Nanobody design against a Planctomycetaceae cAMP receptor protein

The chosen site on this cAMP receptor protein from Planctomycetaceae posed a mixed chemical problem. Acidic side chains, which are costly to bury without polar partners, lay beside an aromatic patch suited to nonpolar packing, and a nanobody had to accommodate both. All structures and outcomes here were computed rather than measured, so the effects are plausible but untested predictions.

Target sequence: MSTTDEKSETITITESQLAYCSMFASLTPSQRQEFLDLAEVETFTAGETILQEGHETRNLWIIFEGECEVLKSTGDDEQQRLASLEQGAVFGEMSFFNPAPHSATVKAVTDVTVLRMSRERYSELEISGLRPAHRIAYETAVVMADRLRKMDHWVSGLLADDVHPQKQEEWSEFRAKLYTHWEF

Starting nanobody: QVQLVESGGSLVQPGGSLRLSCAASGRTSSIKAMGWFRQAPGKEREFVAAINWKFDLLNYADSAKGRFTLSRDNTKNTVYLQMNSLKPDDTAVYYCAALTRPGRASKEKYYDYWGQGTQVTVSS

Co-folded model of the target and the binder:
């Protein structure tokens, strides 16, 4: 609850603004509004943790203002920065659709404005408006596929320049296993 | 690197309307948002309204919501603040500001370029 001593501001995200995100561009204005009616606008201050590694919260997040960073524990109470997330980025999607402990921490670098959809609210969307939920799941799968391809290219590049040929063989075996299982 | 020039401030009667303009020049491709802040005599500068470039996301202070409309002209790198139903409490110097690094457009600390201000006076 806000105190009476603080000035307030109102941040409203409209369906036409949501259309700037590729995930929502193919929805109709009415479908985007249906999503917005179930989502929440939230803010975080610089340094706050939005998503904690190892926790099992199920939210889909979209960044509208500011910057976040993705951090992964290295096992010595230290964290490695894996990525920067900017305006338009989506995160939390892996645990949102396939429940698992979060694989990394997402922390605000600046003050941020985000849109949050909880899994519970998303289930209401699935019941009331199947096409918006289906389209969002489809676009999330596209994003994850693109990330997998980028990871594959990046790892392959590192191994090509590495003096450790055994790691290159292990990566090739992993890739073969990954693509073979995909073809079930 | 970014220069901001405000215009349009004047004396108006309560209930009147006024349109402020802010033109950006220089390295305008670095701009991520532009906003308006105001400072009344004896008070701290406060947020009024802002628009971010990527989403055209509009933020309004509660005191401005419903009365003020922020818009921009992409071809001229200009933002406009249309102020309607003006009250004596709106009397202030209005500053245009530009944000060129990631941050929230409603927070003064993220703005790295400022205009010199334009006086708005609402008197009965």
């Amino acid at each position: 609850m806000s105190t009476t001593d603080e000035k307030s501001e109102t941040i409203t995200i409209t369906e036409s603004q949501l259309a700037y995100c590729s995930m929502f561009a193919s929805l109709t204005p009415s479908q985007r509004q249906e999503f917005l009616d179930l989502a929440e606008v939230e803010t975080f201050t610089a340094g706050e943790t939005i998503l904690q590694e190892g926790h099992e919260t199920r939210n889909l997040w979209i960044i509208f203002e500011g910057e976040c960073e993705v951090l992964k524990s290295t096992g010595d109470d230290e964290q490695q920065r894996l990525a920067s997330l900017e305006q338009g980025a989506v995160f939390g999607e892996m645990s949102f659709f396939n429940p698992a402990p979060h694989s990394a921490t997402v922390k605000a670098v600046t003050d941020v404005t985000v849109l949050r959809m909880s899994r519970e609210r998303y289930s209401e969307l699935e019941i009331s408006g199947l096409r918006p939920a289906h389209r969002i799941a489809y676009e999330t799968a596209v994003v994850m596929a693109d990330r997998l391809r980028k990871m594959d290219h990046w790892v392959s590049g590192l191994l090509a320049d590495d003096v450790h040929p055994q790691k290159q063989e292990e990566w090739s075996e992993f890739r073969a296993k990954l693509y073979t299982h995909w073809e079930f | 690197q970014v220069q901001l020039v405000e215009s349009g401030g004047s004396l108006v009667q309560p209930g009147g309307s006024l349109r402020l303009s802010c033109a950006a020049s220089g390295r305008t491709s670095s701009i991520k948002a532009m906003g308006w802040f105001r400072q009344a005599p004896g008070k701290e500068r406060e947020f009024v309204a802002a628009i971010n470039w990527k989403f055209d996301l509009l933020n309004y202070a509660d005191s401005a919501k419903g009365r003020f409309t922020l818009s921009r002209d992409n071809t001229k790198n200009t933002v406009y603040l249309q102020m309607n139903s003006l009250k004596p409490d709106d009397t202030a110097v209005y500053y245009c500001a530009a944000l060129t690094r990631p941050g929230r457009a409603s927070k003064e600390k993220y703005y790295d370029y400022w205009g010199q201000g334009t006086q708005v006076t609402v008197s009965s």

Numbering runs sequentially along each chain, without an antibody scheme. At the start, the binder's CDR2 loop lay against target Tyr20, Phe64 and Gln87, while CDR3 faced target Glu9 and Asp111. Both loops reached target Glu65. Every mutation was made in the binder, and each trial was compared with the template, the best design up to that point.

Trial 1. Pro102→Ile, Gly103→Ala, Ser106→Asn and Tyr110→Phe ranked far worse, and no reliable complex emerged. In the template, Pro102 rested on target Gly66 and Glu67, Ser106 hydrogen-bonded to target Glu9, and Tyr110 hydrogen-bonded to target Asp111. Losing the tyrosine hydroxyl or reshaping CDR3 at its proline and glycine could have been responsible.

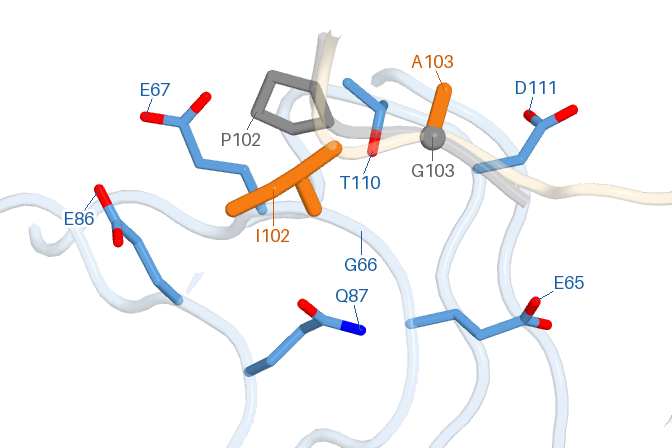
Pro102→Ile and Gly103→Ala overlaid on the template pose near target Glu65, Gly66 and Glu67, with old side chains gray, new ones orange and target residues blue. Throughout, dashed lines are the polar contacts of just the one model drawn; the text counts only contacts that most of the models share.

Trial 2. Asn52→Arg, Lys107→Asp, Lys109→Asp and Tyr110→Thr were computed to be highly unfavorable. The binding mode became uncertain. Asn52 had hydrogen-bonded to the backbone of target Phe64, and Lys109 had formed a salt bridge with target Asp111, which Lys107 grazed. Aspartates in place of these lysines would probably repel that carboxylate.

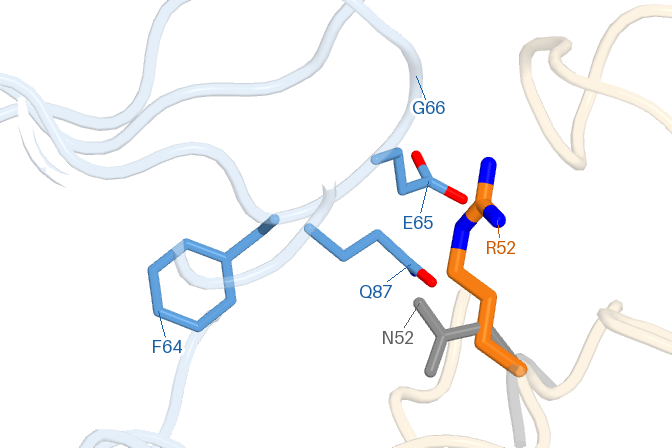
Asn52→Arg overlaid on the template pose beside target Phe64 and Glu65.

Trial 3. Asn52→Leu, Asp56→His and Gly103→His scored far below the template, with no dependable placement. Leucine could not reproduce the side-chain hydrogen bond of Asn52, and histidine replaced an aspartate bonded to target Tyr20. His103 also added bulk where glycine had only skimmed the target.

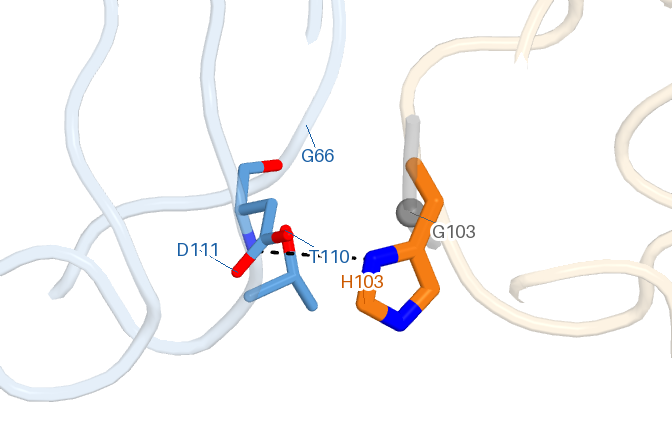
Gly103→His near target Gly66, Thr110 and Asp111.

Trial 4. With Asn59→Tyr and Arg104→Ser, the modelled interaction got stronger, and this variant became the template. Tyr59 in CDR2 kept a hydrogen bond to target Glu65 and added packing against it and Ile11, suggesting that a ring with a polar tip suited this mixed surface. Ser104 in CDR3 gave up arginine's salt bridge to target Glu9 and hydrogen-bonded to Glu65 instead. Elsewhere, binder Lys32 in CDR1 paired with target Glu86, while framework contacts to target Ser8 and Thr10 disappeared. Neither mutation could be credited alone.

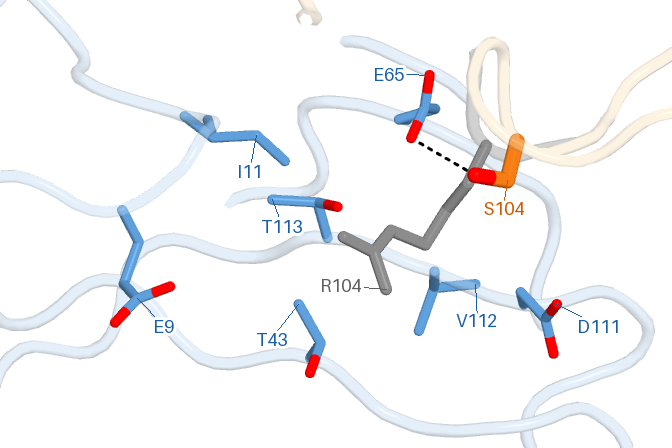
Arg104→Ser among target Glu9, Thr43, Glu65 and Asp111.

Trial 5. Gly103→Phe and Lys109→Ser were predicted to be strongly deleterious, leaving the nanobody's position unresolved. Both original residues made only glancing contact in this template, so lost contacts explained little. Position 103 may have lacked room for a ring, or needed the backbone freedom of glycine.

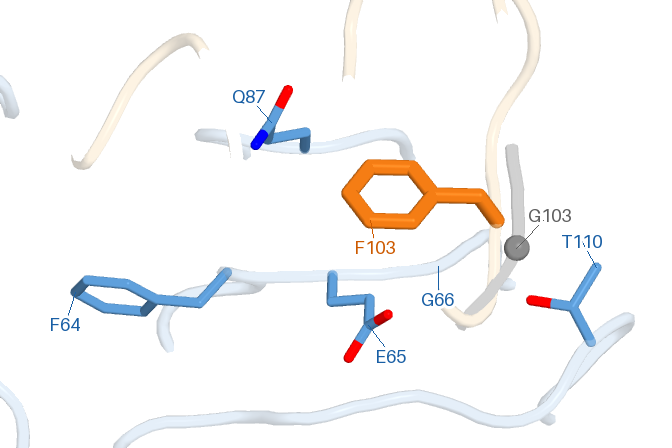
Gly103→Phe near target Glu65, Gly66 and Thr110.

Trial 6. Leu58→Gln, Tyr59→Asn, Pro102→Ser and Tyr110→Ser ranked far below the template and yielded no trustworthy structure. Leu58 had no stable target contact, but the others all supplied packing: Tyr59 on target Ile11 and Glu65, Pro102 on Glu67 and Glu86, and Tyr110 on Thr110 and Asp111. Small polar replacements probably could not cover those surfaces.

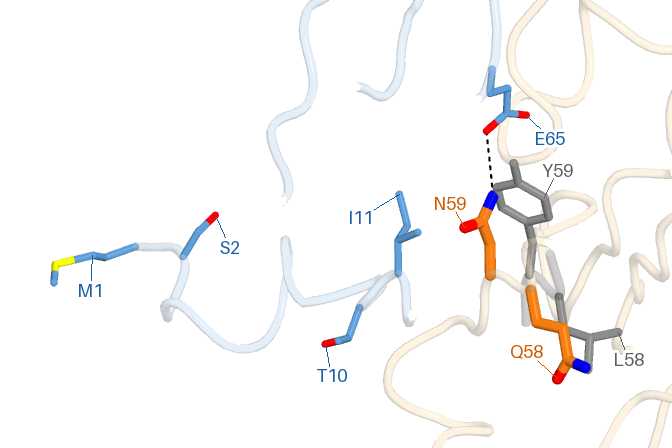
Tyr59→Asn and Leu58→Gln near target Thr10, Ile11 and Glu65.

Trial 7. Pro102→Trp, Ser104→Ala and Tyr110→Arg made the modelled interaction much weaker, with no well-defined arrangement. Alanine lacked the hydroxyl that Ser104 offered target Glu65, and tryptophan was far bulkier than proline. Arginine might have complemented target Asp111, but it did not rescue this combination.

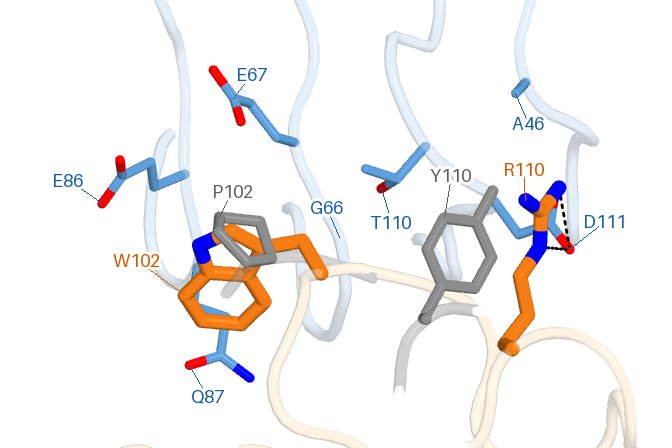
Pro102→Trp and Tyr110→Arg near target Glu67, Glu86, Thr110 and Asp111.

Trial 8. Lys54→Phe, Phe55→Ile, Tyr59→Trp and Lys107→Arg scored above the template and were carried forward together. Lys54 had hydrogen-bonded to the backbone of target Gln87, whereas Phe54 packed on Cys21, Phe64, Gln87 and Gly88, taking over much of the surface that Phe55 had covered. Ile55 stayed against target Tyr20 and Phe64 and reached Ile13 and the helical Gln17. The new pair plausibly filled this largely nonpolar patch better. Trp59 preserved the hydrogen bond to target Glu65 and extended its packing to Lys7 and Thr113, while Arg107 retained the salt bridge that Lys107 had made to target Asp111. Binder Asn52 gained a hydrogen bond to Glu65, though Lys32 lost its salt bridge and Asp56 its bond to Tyr20.

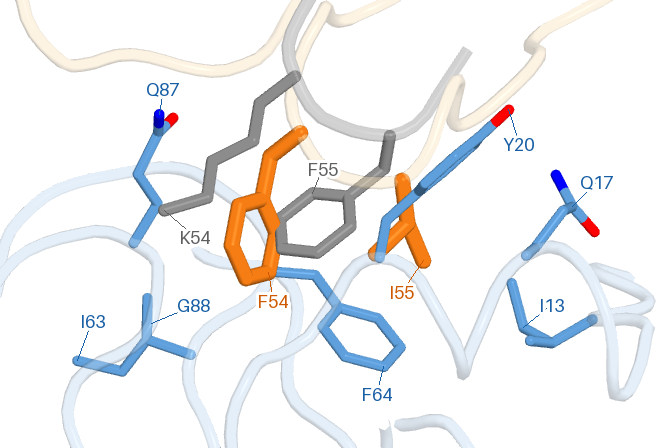
Phe55→Ile and Lys54→Phe against target Gln17, Tyr20, Phe64 and Gln87.

Trial 9. Lys32→Arg and Trp59→Tyr ranked much worse. Arg32 formed a salt bridge with target Glu86, which lysine had only brushed. Tyr59 still engaged target Ile11 and Glu65 but no longer reached Lys7 or Thr113. Binder Asn52 and Leu57 also lost their contacts with Glu65, and Phe54 left target Cys21. A looser CDR2 fit may have outweighed the new ion pair, although the contacts did not clearly explain so large a drop.

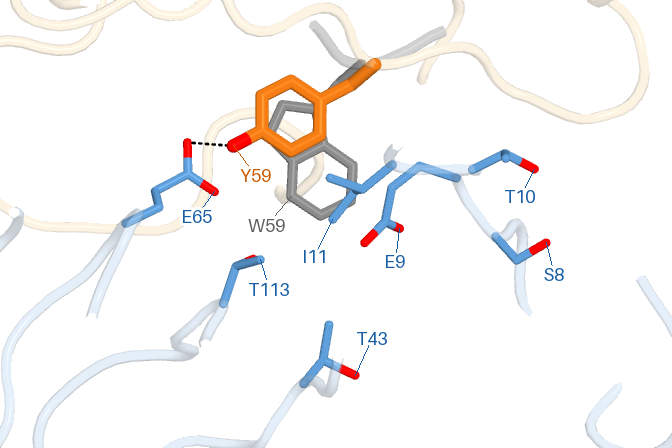
Trp59→Tyr near target Ile11, Glu65 and Thr113.

Trial 10. Ser104→Arg and Ala105→Ser were computed to be very unfavorable, and the complex could not be modelled with confidence. Both original residues had hydrogen-bonded to target Glu65, Ala105 through its backbone. Because the starting design had accommodated Arg104, suspicion fell on Ser105, but its effect was not isolated.

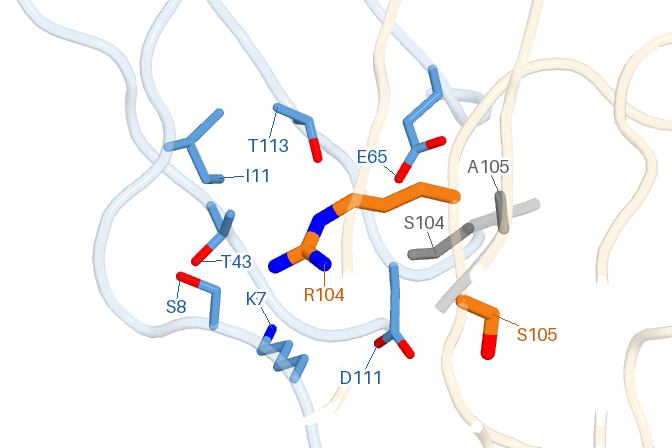
Ser104→Arg and Ala105→Ser overlaid on the template pose near target Thr43, Glu65 and Asp111.

Trial 11. After Asn52→His, Phe54→Ser and Gly103→Lys, the modelled interaction weakened sharply, and no credible binding mode remained. Serine removed the ring covering target Phe64 and Gly88, and histidine may have disturbed the hydrogen bond from position 52 to target Glu65. Lysine at 103 offered no evident compensation despite the nearby acids.

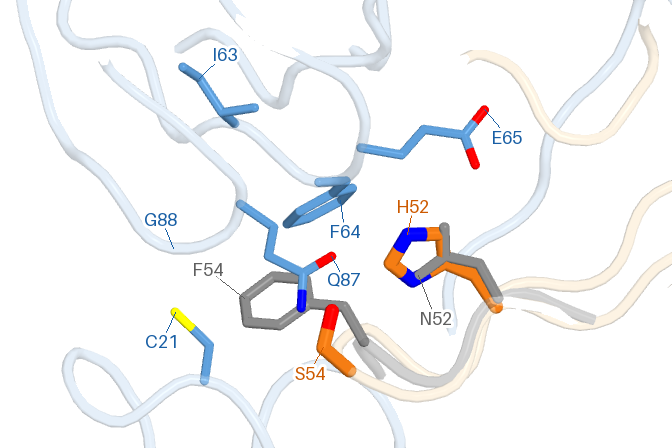
Phe54→Ser and Asn52→His overlaid on the template pose beside target Phe64, Glu65 and Gln87.

Trial 12. Phe54→Tyr, Ala105→Leu and Tyr110→Met scored far lower, with the docking left in doubt. Methionine could not replace the hydrogen bond from the Tyr110 hydroxyl to target Asp111. Leucine may have crowded the backbone contact with target Glu65, and Tyr54 may have pushed a hydroxyl into the packing around target Phe64.

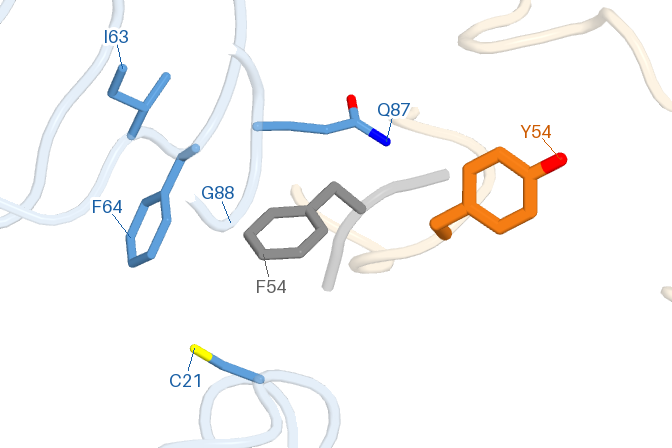
Phe54→Tyr overlaid on the template pose near target Cys21, Phe64 and Gly88.

Trial 13. Trp53→Phe, Trp59→Tyr and Ser104→Arg were predicted to be beneficial, giving a new template. Position 53 made no lasting target contact before or after. Tyr59 packed on target Glu9, Ile11 and Glu65 and hydrogen-bonded to Glu65 and Thr113. Where serine had touched target Glu65 and Asp111, Arg104 formed salt bridges with Glu9 and Glu65, packed on Thr43 and Asp111, and hydrogen-bonded to the backbones of Phe44 and Val112. Its long cationic side chain seemed well matched to this acidic region. The binder's Lys32 also regained its salt bridge to target Glu86. Tyr59 and Arg104 had appeared separately in the poorly ranked trials 9 and 10, so their value apparently depended on the accompanying residues.

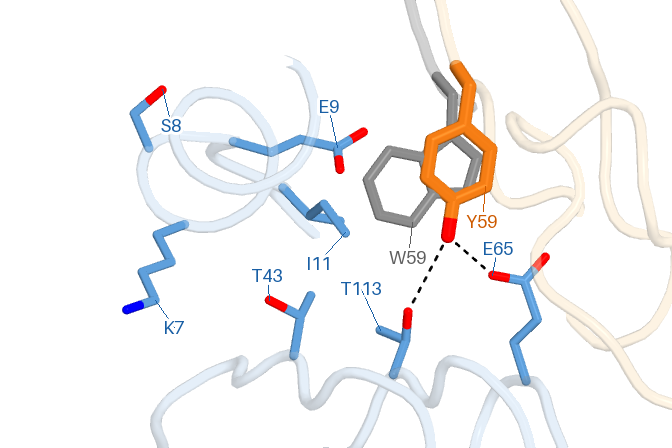
Trp59→Tyr near target Glu9, Ile11, Glu65 and Thr113.

Trial 14. Ile55→Thr and Pro102→Tyr ranked far worse, without a convincing pose. Threonine offered less nonpolar surface than isoleucine to target Tyr20 and Phe64. Tyrosine replaced a compact proline nestled against target Gly66, Glu67 and Glu86, possibly distorting CDR3.

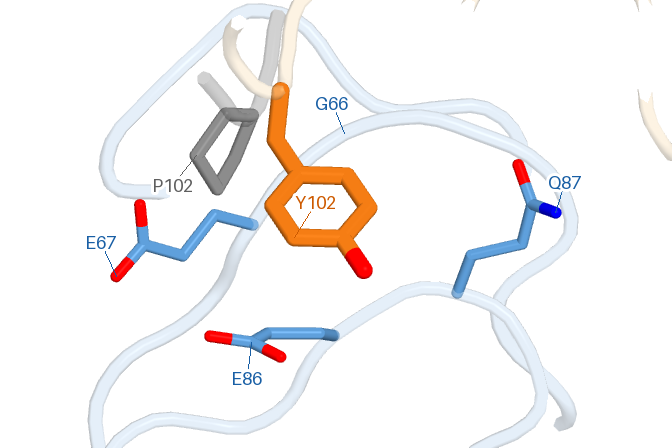
Pro102→Tyr near target Gly66, Glu67 and Glu86.

Trial 15. Ile55→Leu and Gly103→Arg were predicted to be severely deleterious, and the interface became uncertain. Leucine kept the size and hydrophobicity of the residue packed on target Gln17, Tyr20 and Phe64, though its branching differed. Arginine at 103 seemed the likelier cause, since every variant lacking that glycine had fared badly, but always alongside other mutations.

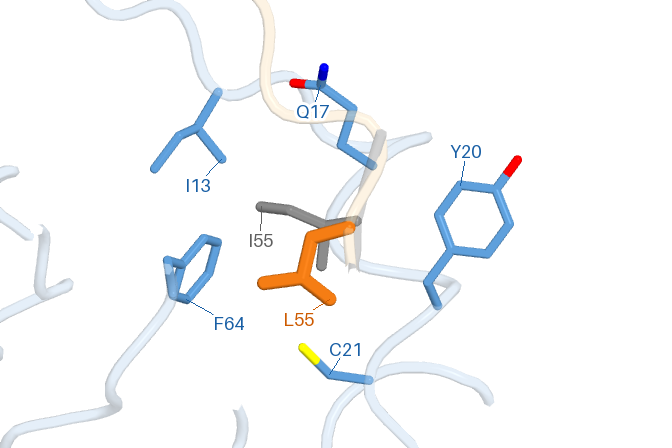
Ile55→Leu against target Gln17, Tyr20 and Phe64.

The best design came from trial 13. It ranked far above the start, and its predicted interface was moderately confident. Its net mutations were Trp53→Phe, Lys54→Phe, Phe55→Ile, Asn59→Tyr and Lys107→Arg, with Arg104 restored.

Final nanobody: QVQLVESGGSLVQPGGSLRLSCAASGRTSSIKAMGWFRQAPGKEREFVAAINFFIDLLYYADSAKGRFTLSRDNTKNTVYLQMNSLKPDDTAVYYCAALTRPGRASREKYYDYWGQGTQVTVSS

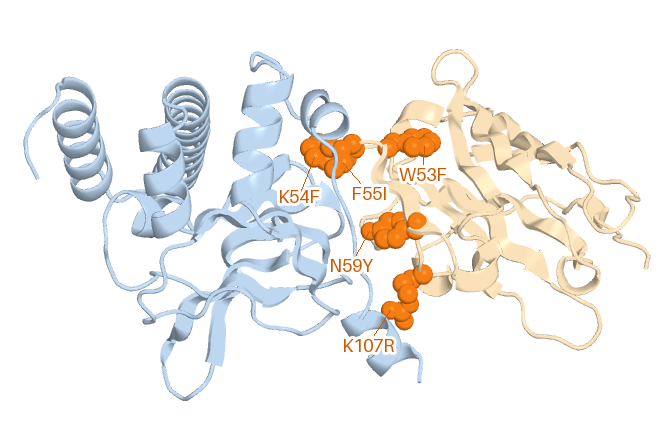
The final complex, with the target pale blue, the binder pale orange and side chains that differ from the start as orange spheres.

Overall, the predictions favored nonpolar cover for the target's aromatic patch and hydrogen-bond donors or cations for its acids. Binder Phe54 and Ile55 covered the surface around target Tyr20, Phe64 and Gln87, with Asp56 hydrogen-bonded to Gln17 and Tyr20. Target Glu65 was the polar hub, engaged by binder Asn52, Arg104, the Ala105 backbone and an aromatic donor at 59, tyrosine in the best design. Arg104 also paired with target Glu9, Lys32 with Glu86 and Arg107 with Asp111, beside the packing ring of binder Tyr110.

The predictions disfavored replacing binder Asn52, Pro102, Gly103, Ala105 or Tyr110, putting small polar residues at 54 or 55, and placing acids opposite target Asp111. Because mutations were always tested in groups, these preferences applied more firmly to combinations than to any single residue.